# Fitting an antibody to a phage head-tail adaptor

How do you grip a surface that mixes greasy side chains, positively charged arginines and exposed backbone? Each calls for different chemistry, and an antibody has to supply it all from a few neighbouring loops. That is the problem posed by our target, a putative SPP1-family phage head-tail adaptor from Hymenobacter.

Target sequence: MGRVAAGNLTERLSLLNPSAPVPDGRGGFLPGVATSPLVVRASVRQLSGLEVLRLGQVLGTSVVEFTIRYTDAVNTTTKLRWSGRSYGVRQVVHDPRREFTVLTAVDNGTVGG

Starting antibody Fv: VH: QVQLVQSGAEVKKPGSSVKVSCKASGGTSEDFVISWVRQAPGQGLEWMGWIWIEFGYANYAQKFQGRVIITADESSNTAYMELNSLKSEDTAVYYCAKQEPLFDEETNRADSYPLDIWGQGTMVTVSS VL: DIVLTQTPLSLPVSLGDQASISCRSSQSLLSSNGNNALHWYLQKPGQSPKLLIYKASNRASGVPDRFSGSGSGTDFTLKISRVEAEDLGVYFCSQSGPNGRYTFGAGTKLELK

This is the structural model for those sequences.
């Protein structure tokens, strides 16, 4: 019985890159990283207390692993929203087959304020 | 399911401002990207801008840049549209509408954002 | 901004007629995966617009199958196979490009002869 990790992208994840372009009135972006609203499907894994400590975070910190389809449109400055909470991206890892991108993200509680 | 309820009609004088509210209910906060669209009497639809309520990030149509301020209160899932320096040609019904992200099944990424839920509209009349 | 040109602006019909409304975009709305970000709305007198067709050809929930959308790239068509009284109103095409900025066509008024 095999694991079905790739078929489990069922959560909605919202992404915002902070270098959003100034609207030019023509529906276009300035060159560079896409900054419009990005909504993707993701699978979500809450990290254990031991995994949190291995990342150098304080116990009680919410650290989440988001798995999404491969993209190079995200980086460690990307802001995330999931399940009513805000996360900062700590790490971006692409799988060797370029099927998935894994985001390790930390709940920072102050996004948008 | 999701409902958008707007504030009531307003009568304003030229040179003043109006602030219209749009309260979203029945969804989660990460689902609320709200566009503002106006319609002058007998005219078509004109997109003004949108806001991601959860991020507090707004984007504006060029025509309205500098005159419109779109804000949100995440705790109440309410978006606001304030239009300044009102003129008689700003007389219109102002709608809020929710974007619905539609996913491409191969990429699992949204590739279009139709406006699927609309508020009831707010008539703003600008007259002396 | 992407300009959407609708024709005709007024379409007088008799009940039972077939109706055809055109929308032309100043730029291609076709994504790399074959989807078109072109949507159709119906606004009945005294009502808010309602989504009718999304992604050029997909009917929204509750929309009768007498409505069909077609086209790709820059040229799109909405057809009504047999017009009923409840179909009267103004039809708008709209685009929601990759940056979430919207434009609308000027509208087509479907009205009785």
């Amino acid at each position: 019985m095999g694991r079905v990790a790739a078929g489990n992208l069922t959560e909605r994840l919202s992404l915002l890159n902070p270098s959003a372009p100034v609207p030019d009135g023509r529906g276009g972006f300035l060159p560079g990283v896409a900054t419009s609203p990005l909504v993707v499907r993701a699978s979500v894994r809450q990290l254990s207390g031991l995994e949190v400590l291995r990342l150098g975070q304080v116990l009680g910190t919410s650290v989440v692993e988001f798995t999404i389809r491969y993209t190079d449109a995200v980086n460690t400055t990307t802001k995330l929203r999931w399940s009513g909470r805000s996360y900062g991206v700590r790490q971006v890892v692409h799988d060797p087959r370029r099927e998935f991108t894994v985001l390790t993200a930390v709940d920072n509680g102050t996004v948008g304020g | 399911q999701v409902q958008l309820v707007q504030s009531g009609a307003e009568v304003k004088k030229p040179g003043s401002s109006v602030k219209v509210s749009c309260k979203a209910s029945g969804g989660t906060s990460e689902d609320f990207v709200i566009s503002w669209v106006r319609q002058a009497p007998g005219q078509g639809l004109e997109w003004m801008g949108w806001i991601w309520i959860e991020f507090g990030y707004a984007n504006y149509a060029q025509k309205f840049q500098g005159r419109v301020i779109i804000t949100a209160d995440e705790s109440s899932n309410t978006a606001y549209m304030e239009l300044n320096s009102l003129k008689s040609e700003d007389t219109a019904v102002y709608y809020c509408a929710k974007q619905e992200p539609l996913f491409d099944e191969e990429t699992n990424r949204a590739d279009s954002y139709p406006l699927d839920i609309w508020g009831q509209g707010t008539m703003v009349t600008v007259s002396s | 901004d992407i300009v959407l040109t609708q024709t005709p602006l007024s379409l007088p019909v008799s009940l039972g007629d077939q109706a055809s409304i055109s929308c032309r975009s100043s730029q291609s709305l076709l994504s790399s995966n074959g989807n078109n970000a072109l949507h159709w709305y119906l606004q009945k007198p005294g009502q808010s617009p309602k989504l009718l067709i999304y992604k050029a050809s997909n009917r929204a929930s509750g929309v009768p199958d007498r409505f069909s959308g077609s086209g790709s790239g820059t040229d799109f068509t909405l057809k009504i196979s047999r017009v009923e009284a409840e179909d009267l109103g103004v039809y708008f095409c709209s685009q929601s490009g990759p940056n979430g900025r919207y434009t609308f066509g000027a509208g087509t008024k479907l009205e009785l002869k």

Every structure and binding effect here is a model's prediction, and none is an experimental finding. Antibody residues are marked VH or VL and numbered sequentially along each chain; unmarked residues belong to the target. Each variant is built on the current lead, the best design so far, and compared with it.

## The loops around the target's arginines

Q: Is VH Ser29→His/VH Glu105→Asp/VL Pro98→His predicted to weaken or strengthen the grip?

A: Strengthen it, and this becomes the current lead. In CDR-H1, VH Ser29 only grazes Gly84, whereas the larger histidine rests against Ser83. In CDR-H3, the shorter acid keeps the salt bridge to Arg41. VL His98, in CDR-L3, gives up proline's faint touch on Ser36. Nearby, VH Asp31 gains a hydrogen bond to Ser14. With three changes together, none can claim the credit.

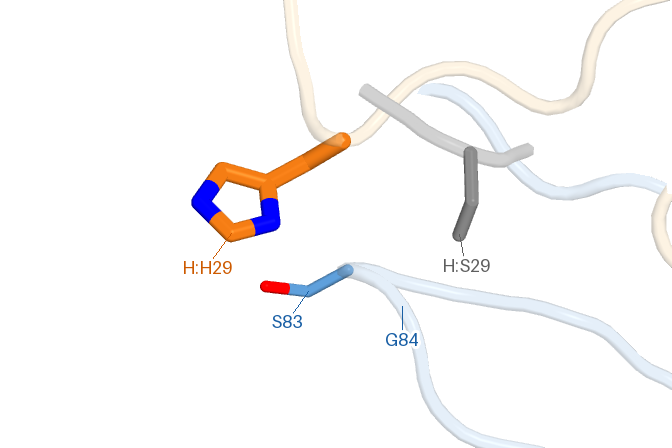
VH Ser29→His beside Ser83 and Gly84, with the old side chain gray, the new one orange and target residues blue. The close-ups each come from a single predicted structure, whose polar contacts are dashed; some don't hold up in repeat predictions, and the text doesn't count them.

Q: Would VH Asn108→Arg make predicted binding worse or better?

A: Worse. This CDR-H3 asparagine packs against Leu9 and Arg41 and hydrogen-bonds to Arg41, including backbone to backbone. Arginine trades all that for contact with Arg69 and a bond to the Tyr70 backbone, and the pose shifts. A long cation probably fits poorly among the target's own arginines.

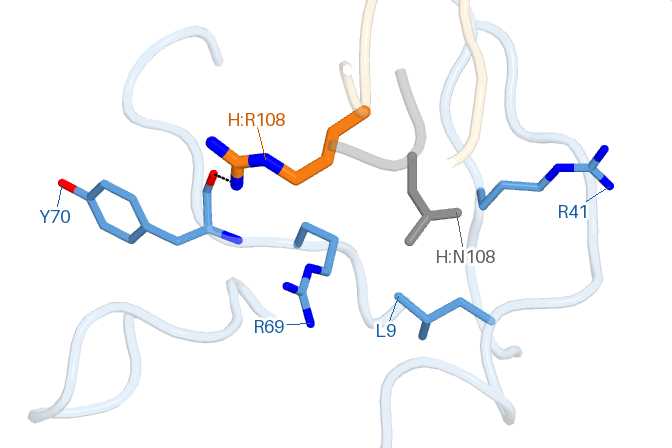
VH Asn108→Arg with Leu9, Arg41, Arg69 and Tyr70.

Q: How does VH Glu30→Pro/VH Asp31→Tyr/VH Tyr57→Lys compare with the lead in predicted binding?

A: About the same, so the lead stays. The two CDR-H1 changes remove salt bridges to Arg12 and Arg81. In CDR-H2, lysine keeps tyrosine's contact with Leu16 but loses Pro18 and Ala34. New hydrogen bonds from VH Glu54 to Ser14 and Arg81 may compensate.

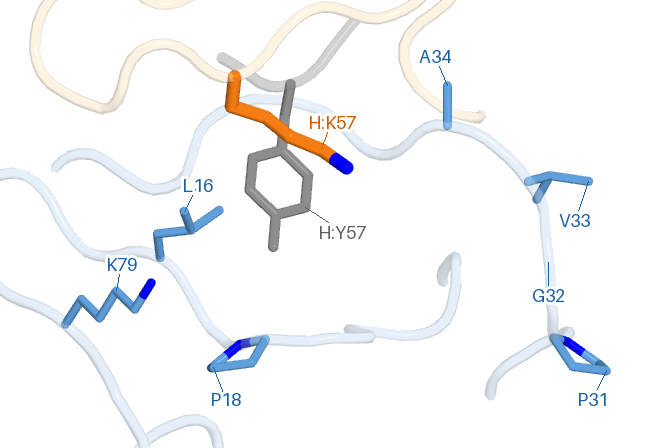
VH Tyr57→Lys with Leu16, Pro18, Ala34 and their neighbours.

Q: If VH Tyr57→Trp were built, would we expect it to outbind the lead?

A: Probably not; it is predicted to fall short. The bigger ring stays on Leu16 but moves from Pro18 and Ala34 to Thr35, Ser36 and Pro37. VH Asn59 loses its hydrogen bond to the Ala34 backbone, so the bulk may disturb the fit along this loop.

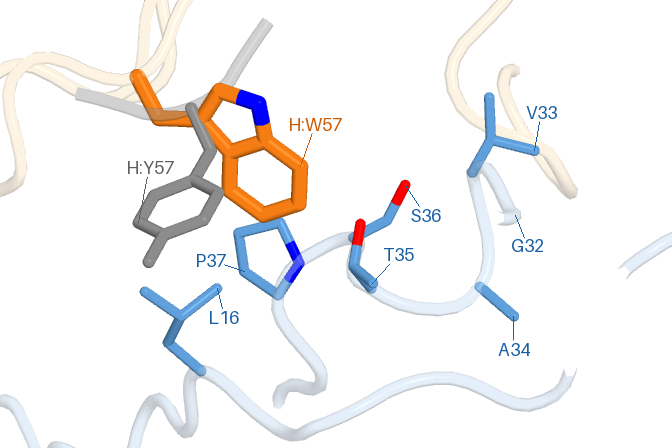
VH Tyr57→Trp with Leu16 and the stretch from Gly32 to Pro37.

## The Val39–Arg41 strand and the CDR-H1 rim

Q: Does VH Phe103→Met loosen or tighten the modelled grip?

A: It tightens it, giving a new lead. In CDR-H3, methionine keeps the ring's packing on Val39, Val40 and Arg41 but lets go of Arg12. VH Asp31 switches its salt bridge from Arg81 to Arg12, and VH Glu30 gains hydrogen bonds to Ser14 and Gly84. A flexible hydrophobic chain may settle onto this strand more easily than a rigid ring.

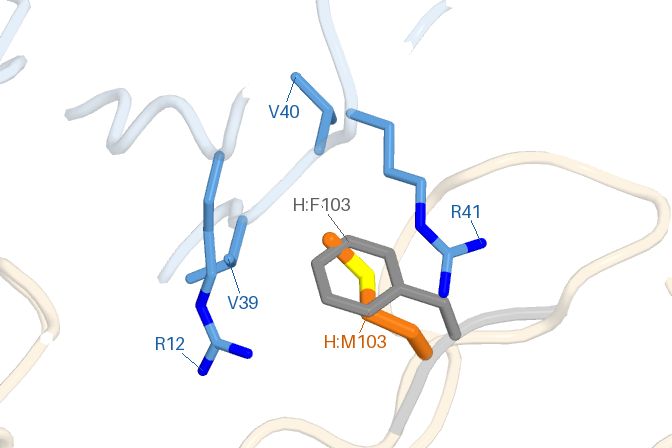
VH Phe103→Met with Arg12, Val39, Val40 and Arg41.

Q: Would VH Glu30→Asp be expected to hurt binding or help it?

A: Neither, and the lead is unchanged. Glutamate bonds to Ser14 and Gly84 and forms a salt bridge with Arg81, while the shorter aspartate holds no steady contact. VH Arg109 gains a bond to the Tyr70 backbone. The lost polar contacts may be worth little because water competes for them.

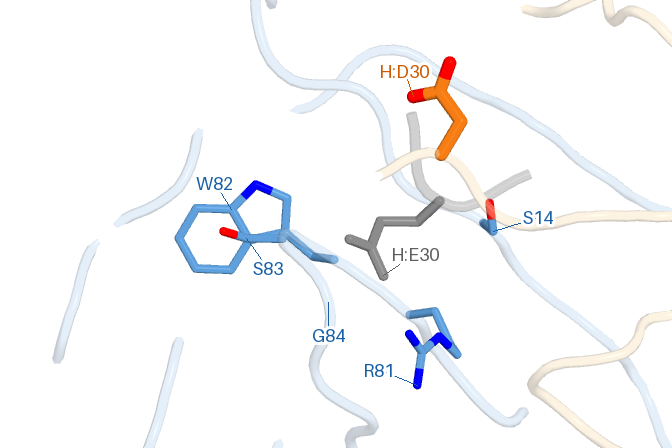
VH Glu30→Asp with Ser14 and Arg81 through Gly84.

Q: Is VH His29→Leu/VH Met103→Phe/VH Asp105→Glu predicted to bind better or worse than the lead?

A: Far worse. Leucine loses the contact that histidine now makes with Arg12, and VH Glu74 loses its salt bridge to Arg81. The two restored CDR-H3 residues keep the same partners on Val39 through Arg41. Undoing the helpful methionine plausibly contributes, but the contacts do not fully explain so large a drop.

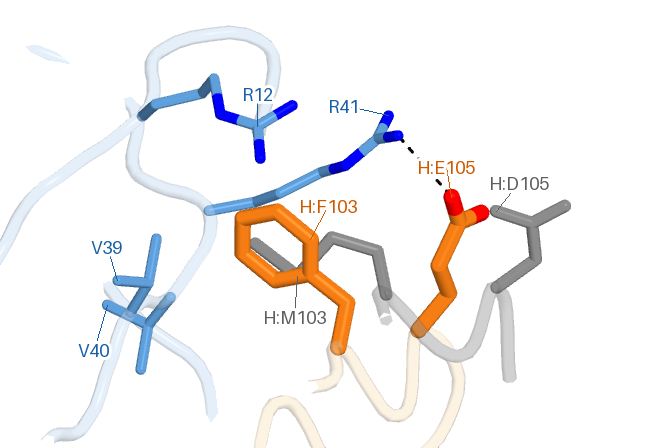
VH Met103→Phe/VH Asp105→Glu with Arg12 and Val39 through Arg41.

Q: Would VH Arg109→Phe beat the lead in the predictions?

A: No, it falls far short. This CDR-H3 arginine lies against Val40, whereas the ring goes to Leu38 and Thr71. The pose shifts, and VH Met103 also loses Val40. In this setting, the ring seems to be accommodated at the expense of packing on the strand.

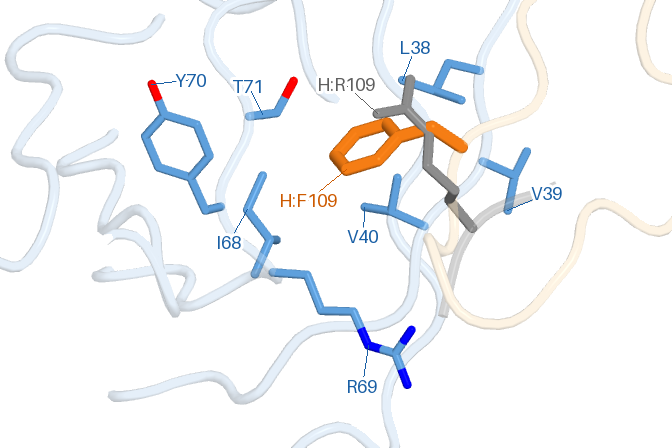
VH Arg109→Phe with Leu38, Val40 and Thr71 among the surrounding residues.

Q: Is VH Val33→Leu/VH Arg109→Phe/VL Tyr102→Phe predicted to weaken or strengthen the grip?

A: Strengthen it, and all three changes carry forward. Here VH Phe109 keeps Val40 and adds Arg69 and Thr71. In CDR-H1, VH Leu33 packs on Pro37 as valine does, and VH Asp31 returns to Ser14 and Arg81. VL position 102, in CDR-L3, has no steady contact either way. Since the same phenylalanine fares badly alone, one or both companions probably help seat it.

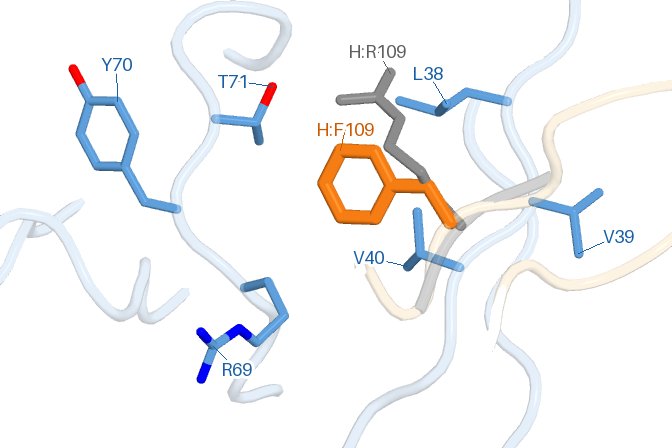
VH Arg109→Phe with Val40, Arg69, Thr71 and their neighbours.

## The Leu16 patch, the Ala34 loop and their surroundings

Q: Would VH Tyr57→Phe/VH Pro101→Leu/VH Asp104→Ile make modelled binding worse or better?

A: Much worse. VH Phe57 keeps Leu16 but exchanges Pro18 and Lys79 for Ala34. In CDR-H3, leucine touches Val39 as proline does, and isoleucine packs on Val40 where aspartate merely brushes Arg41. The pose shifts, and VH Asp31 loses Ser14 and Arg81. Removing a rigid proline and a charge may reshape the loop, though no change is tested alone.

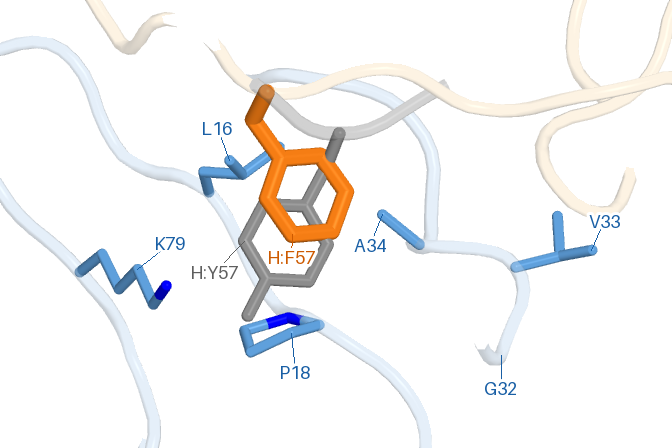
VH Tyr57→Phe with Leu16, Pro18, Ala34 and Lys79.

Q: How does VH Phe55→Met/VH Ala58→Val/VH Asn108→Ala fare against the lead in predicted binding?

A: Far worse. In CDR-H2, VH Phe55 covers Ser14 through Leu16 and Lys79 through Arg81; methionine retains only Leu16, Lys79 and Arg81. Valine loses alanine's backbone hydrogen bond with Ala34. VH Ala108 gives up asparagine's bonds to Arg41 and only skims Val39. Any of these losses could matter.

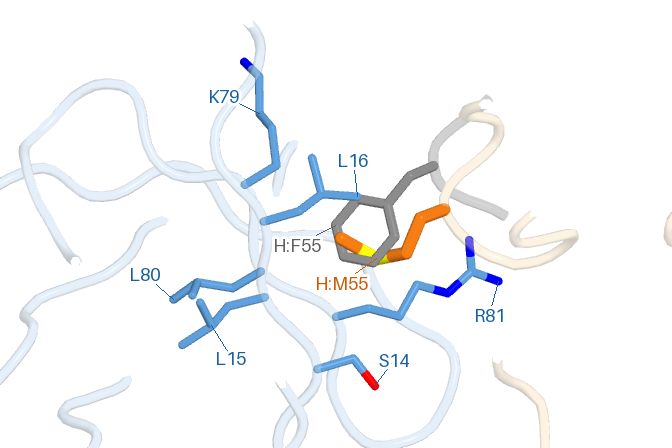
VH Phe55→Met with Ser14 through Leu16 and Lys79 through Arg81.

Q: If we made VH Ala58→Gln, would we expect it to outbind the lead?

A: No, it is predicted to fall well short. The backbone bond with Ala34 disappears, and glutamine finds no steady partner. VH Trp50 also leaves Leu16, and VH Asp31 leaves Arg81. A side chain can influence a bond it takes no part in, and a small one here probably lets the two backbones meet.

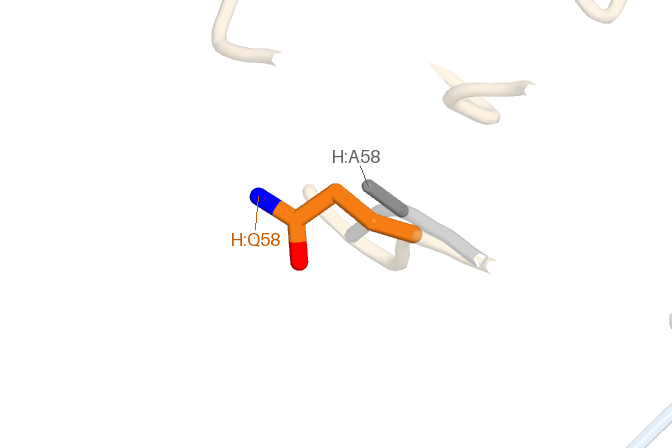
VH Ala58→Gln, with no target residue close enough to be drawn.

Q: Does VH Phe55→Met/VH Ala58→Leu/VH Tyr113→Trp loosen or tighten the modelled grip?

A: It loosens it greatly. VH Met55 touches only Arg81. VH Leu58 abandons Ala34 for Val22, Leu30 and a backbone bond with Pro31. In CDR-H3, tryptophan packs on Pro37 and Val39, bonding to the backbone of the former where tyrosine bonds to the latter. VH Trp50 loses Leu16, Ala34 and Ser36. The new contacts apparently cannot replace the old packing.

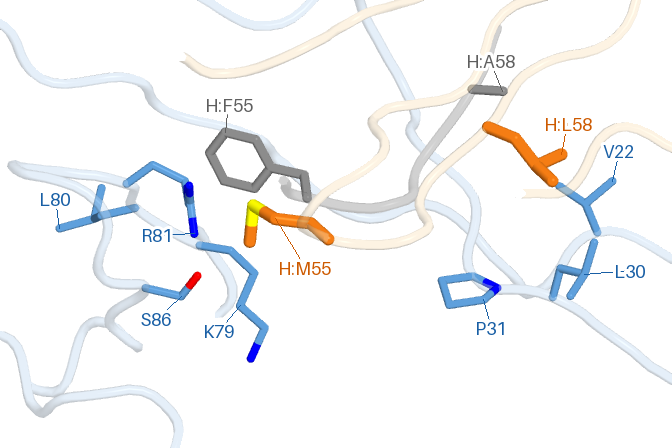
VH Phe55→Met/VH Ala58→Leu with Val22, Leu30, Pro31 and Arg81.

Q: Would VH Thr28→Ser be expected to hurt binding or help it?

A: Neither, so the lead stands. This CDR-H1 position makes no steady target contact with either residue, which is probably why losing a methyl group goes unnoticed.

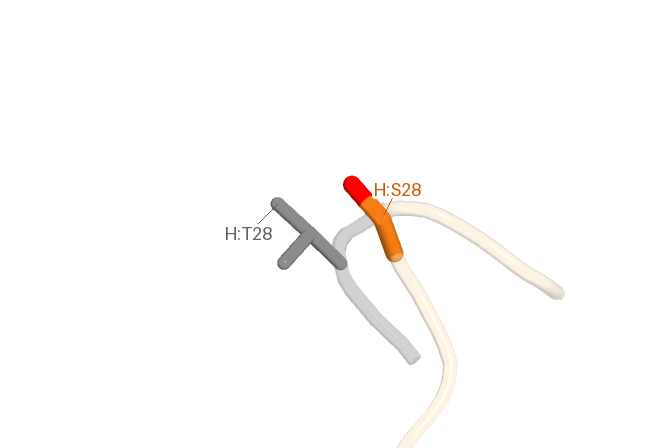
VH Thr28→Ser, with no target residue near enough to show.

Q: Is VH Phe55→Trp predicted to bind better or worse than the lead?

A: Far worse. Tryptophan keeps Leu16 and Lys79 through Arg81 but loses Ser14 and Leu15. VH Trp50 comes off Leu16, and VH Ala58 loses its backbone bond with Ala34. The larger ring probably cannot sit as snugly and displaces its neighbours.

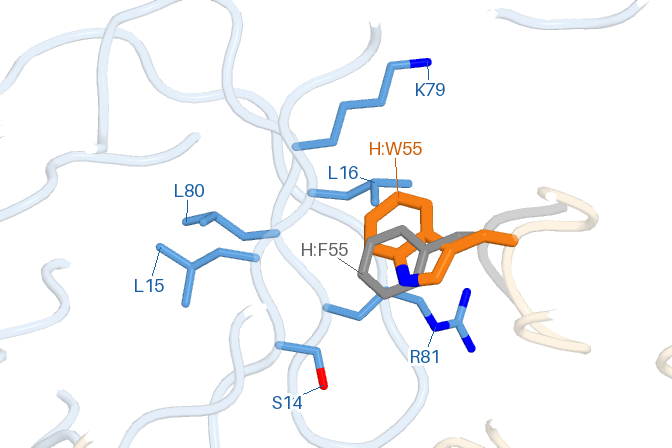
VH Phe55→Trp with Ser14 through Leu16 and Lys79 through Arg81.

Q: Would VH Asn59→Gly/VH Glu100→Asn/VL Gly100→Asp beat the lead in the predictions?

A: No, it falls far behind, and its pose is too uncertain to read contacts from. In the lead, VH Asn59 of CDR-H2 bonds to the backbone of Ala34 and Thr35, VH Glu100 of CDR-H3 grazes Arg12, and VL Gly100 of CDR-L3 grazes Pro37. Glycine cannot make asparagine's side-chain bonds, but the cause remains unresolved.

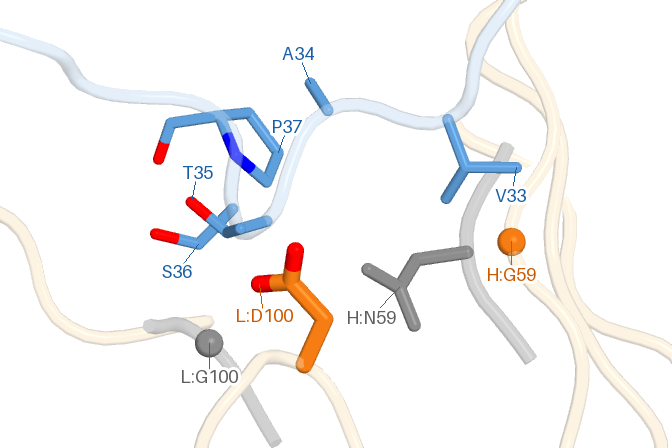
VH Asn59→Gly/VL Gly100→Asp with Val33 through Pro37.

## What this target wants

The best design carries VH Ser29→His/VH Val33→Leu/VH Phe103→Met/VH Glu105→Asp/VH Arg109→Phe/VL Pro98→His/VL Tyr102→Phe. It is predicted to bind far better than the start, with a confidently modelled interface.

Final sequence: VH: QVQLVQSGAEVKKPGSSVKVSCKASGGTHEDFLISWVRQAPGQGLEWMGWIWIEFGYANYAQKFQGRVIITADESSNTAYMELNSLKSEDTAVYYCAKQEPLMDDETNFADSYPLDIWGQGTMVTVSS VL: DIVLTQTPLSLPVSLGDQASISCRSSQSLLSSNGNNALHWYLQKPGQSPKLLIYKASNRASGVPDRFSGSGSGTDFTLKISRVEAEDLGVYFCSQSGHNGRFTFGAGTKLELK

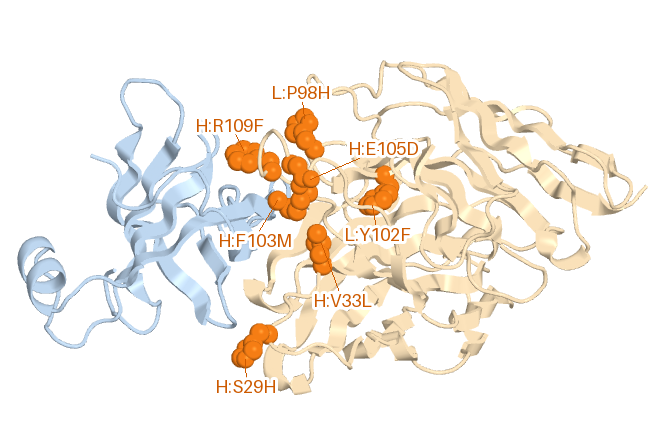
The final complex, with the target pale blue, the binder pale orange and side chains that differ from the start as orange spheres.

The predictions favor an interface carried by VH. Around Leu16 and Pro37, they favor aromatic packing from VH Trp50, VH Trp52, VH Phe55 and VH Tyr57, although the first two are never varied. Beside these, a small VH Ala58 and a polar VH Asn59 bond to the target's loop backbone.

Along Val39 through Arg41, they favor flexible VH Met103, hydrogen-bonding VH Asn108 and an acid at VH 105, with VH Ala110 and VH Tyr113 bonding to Val39. VH Phe109 is favored only in the variant that also has VH Leu33 and VL Phe102. Acids face Arg81, but the CDR-H1 salt bridges appear negotiable.

The predictions argue against tryptophan at VH 55 or 57, larger residues at VH 58 and arginine at VH 108. Above all, they favor side chains that fit without disturbing their neighbours' packing or backbone bonds.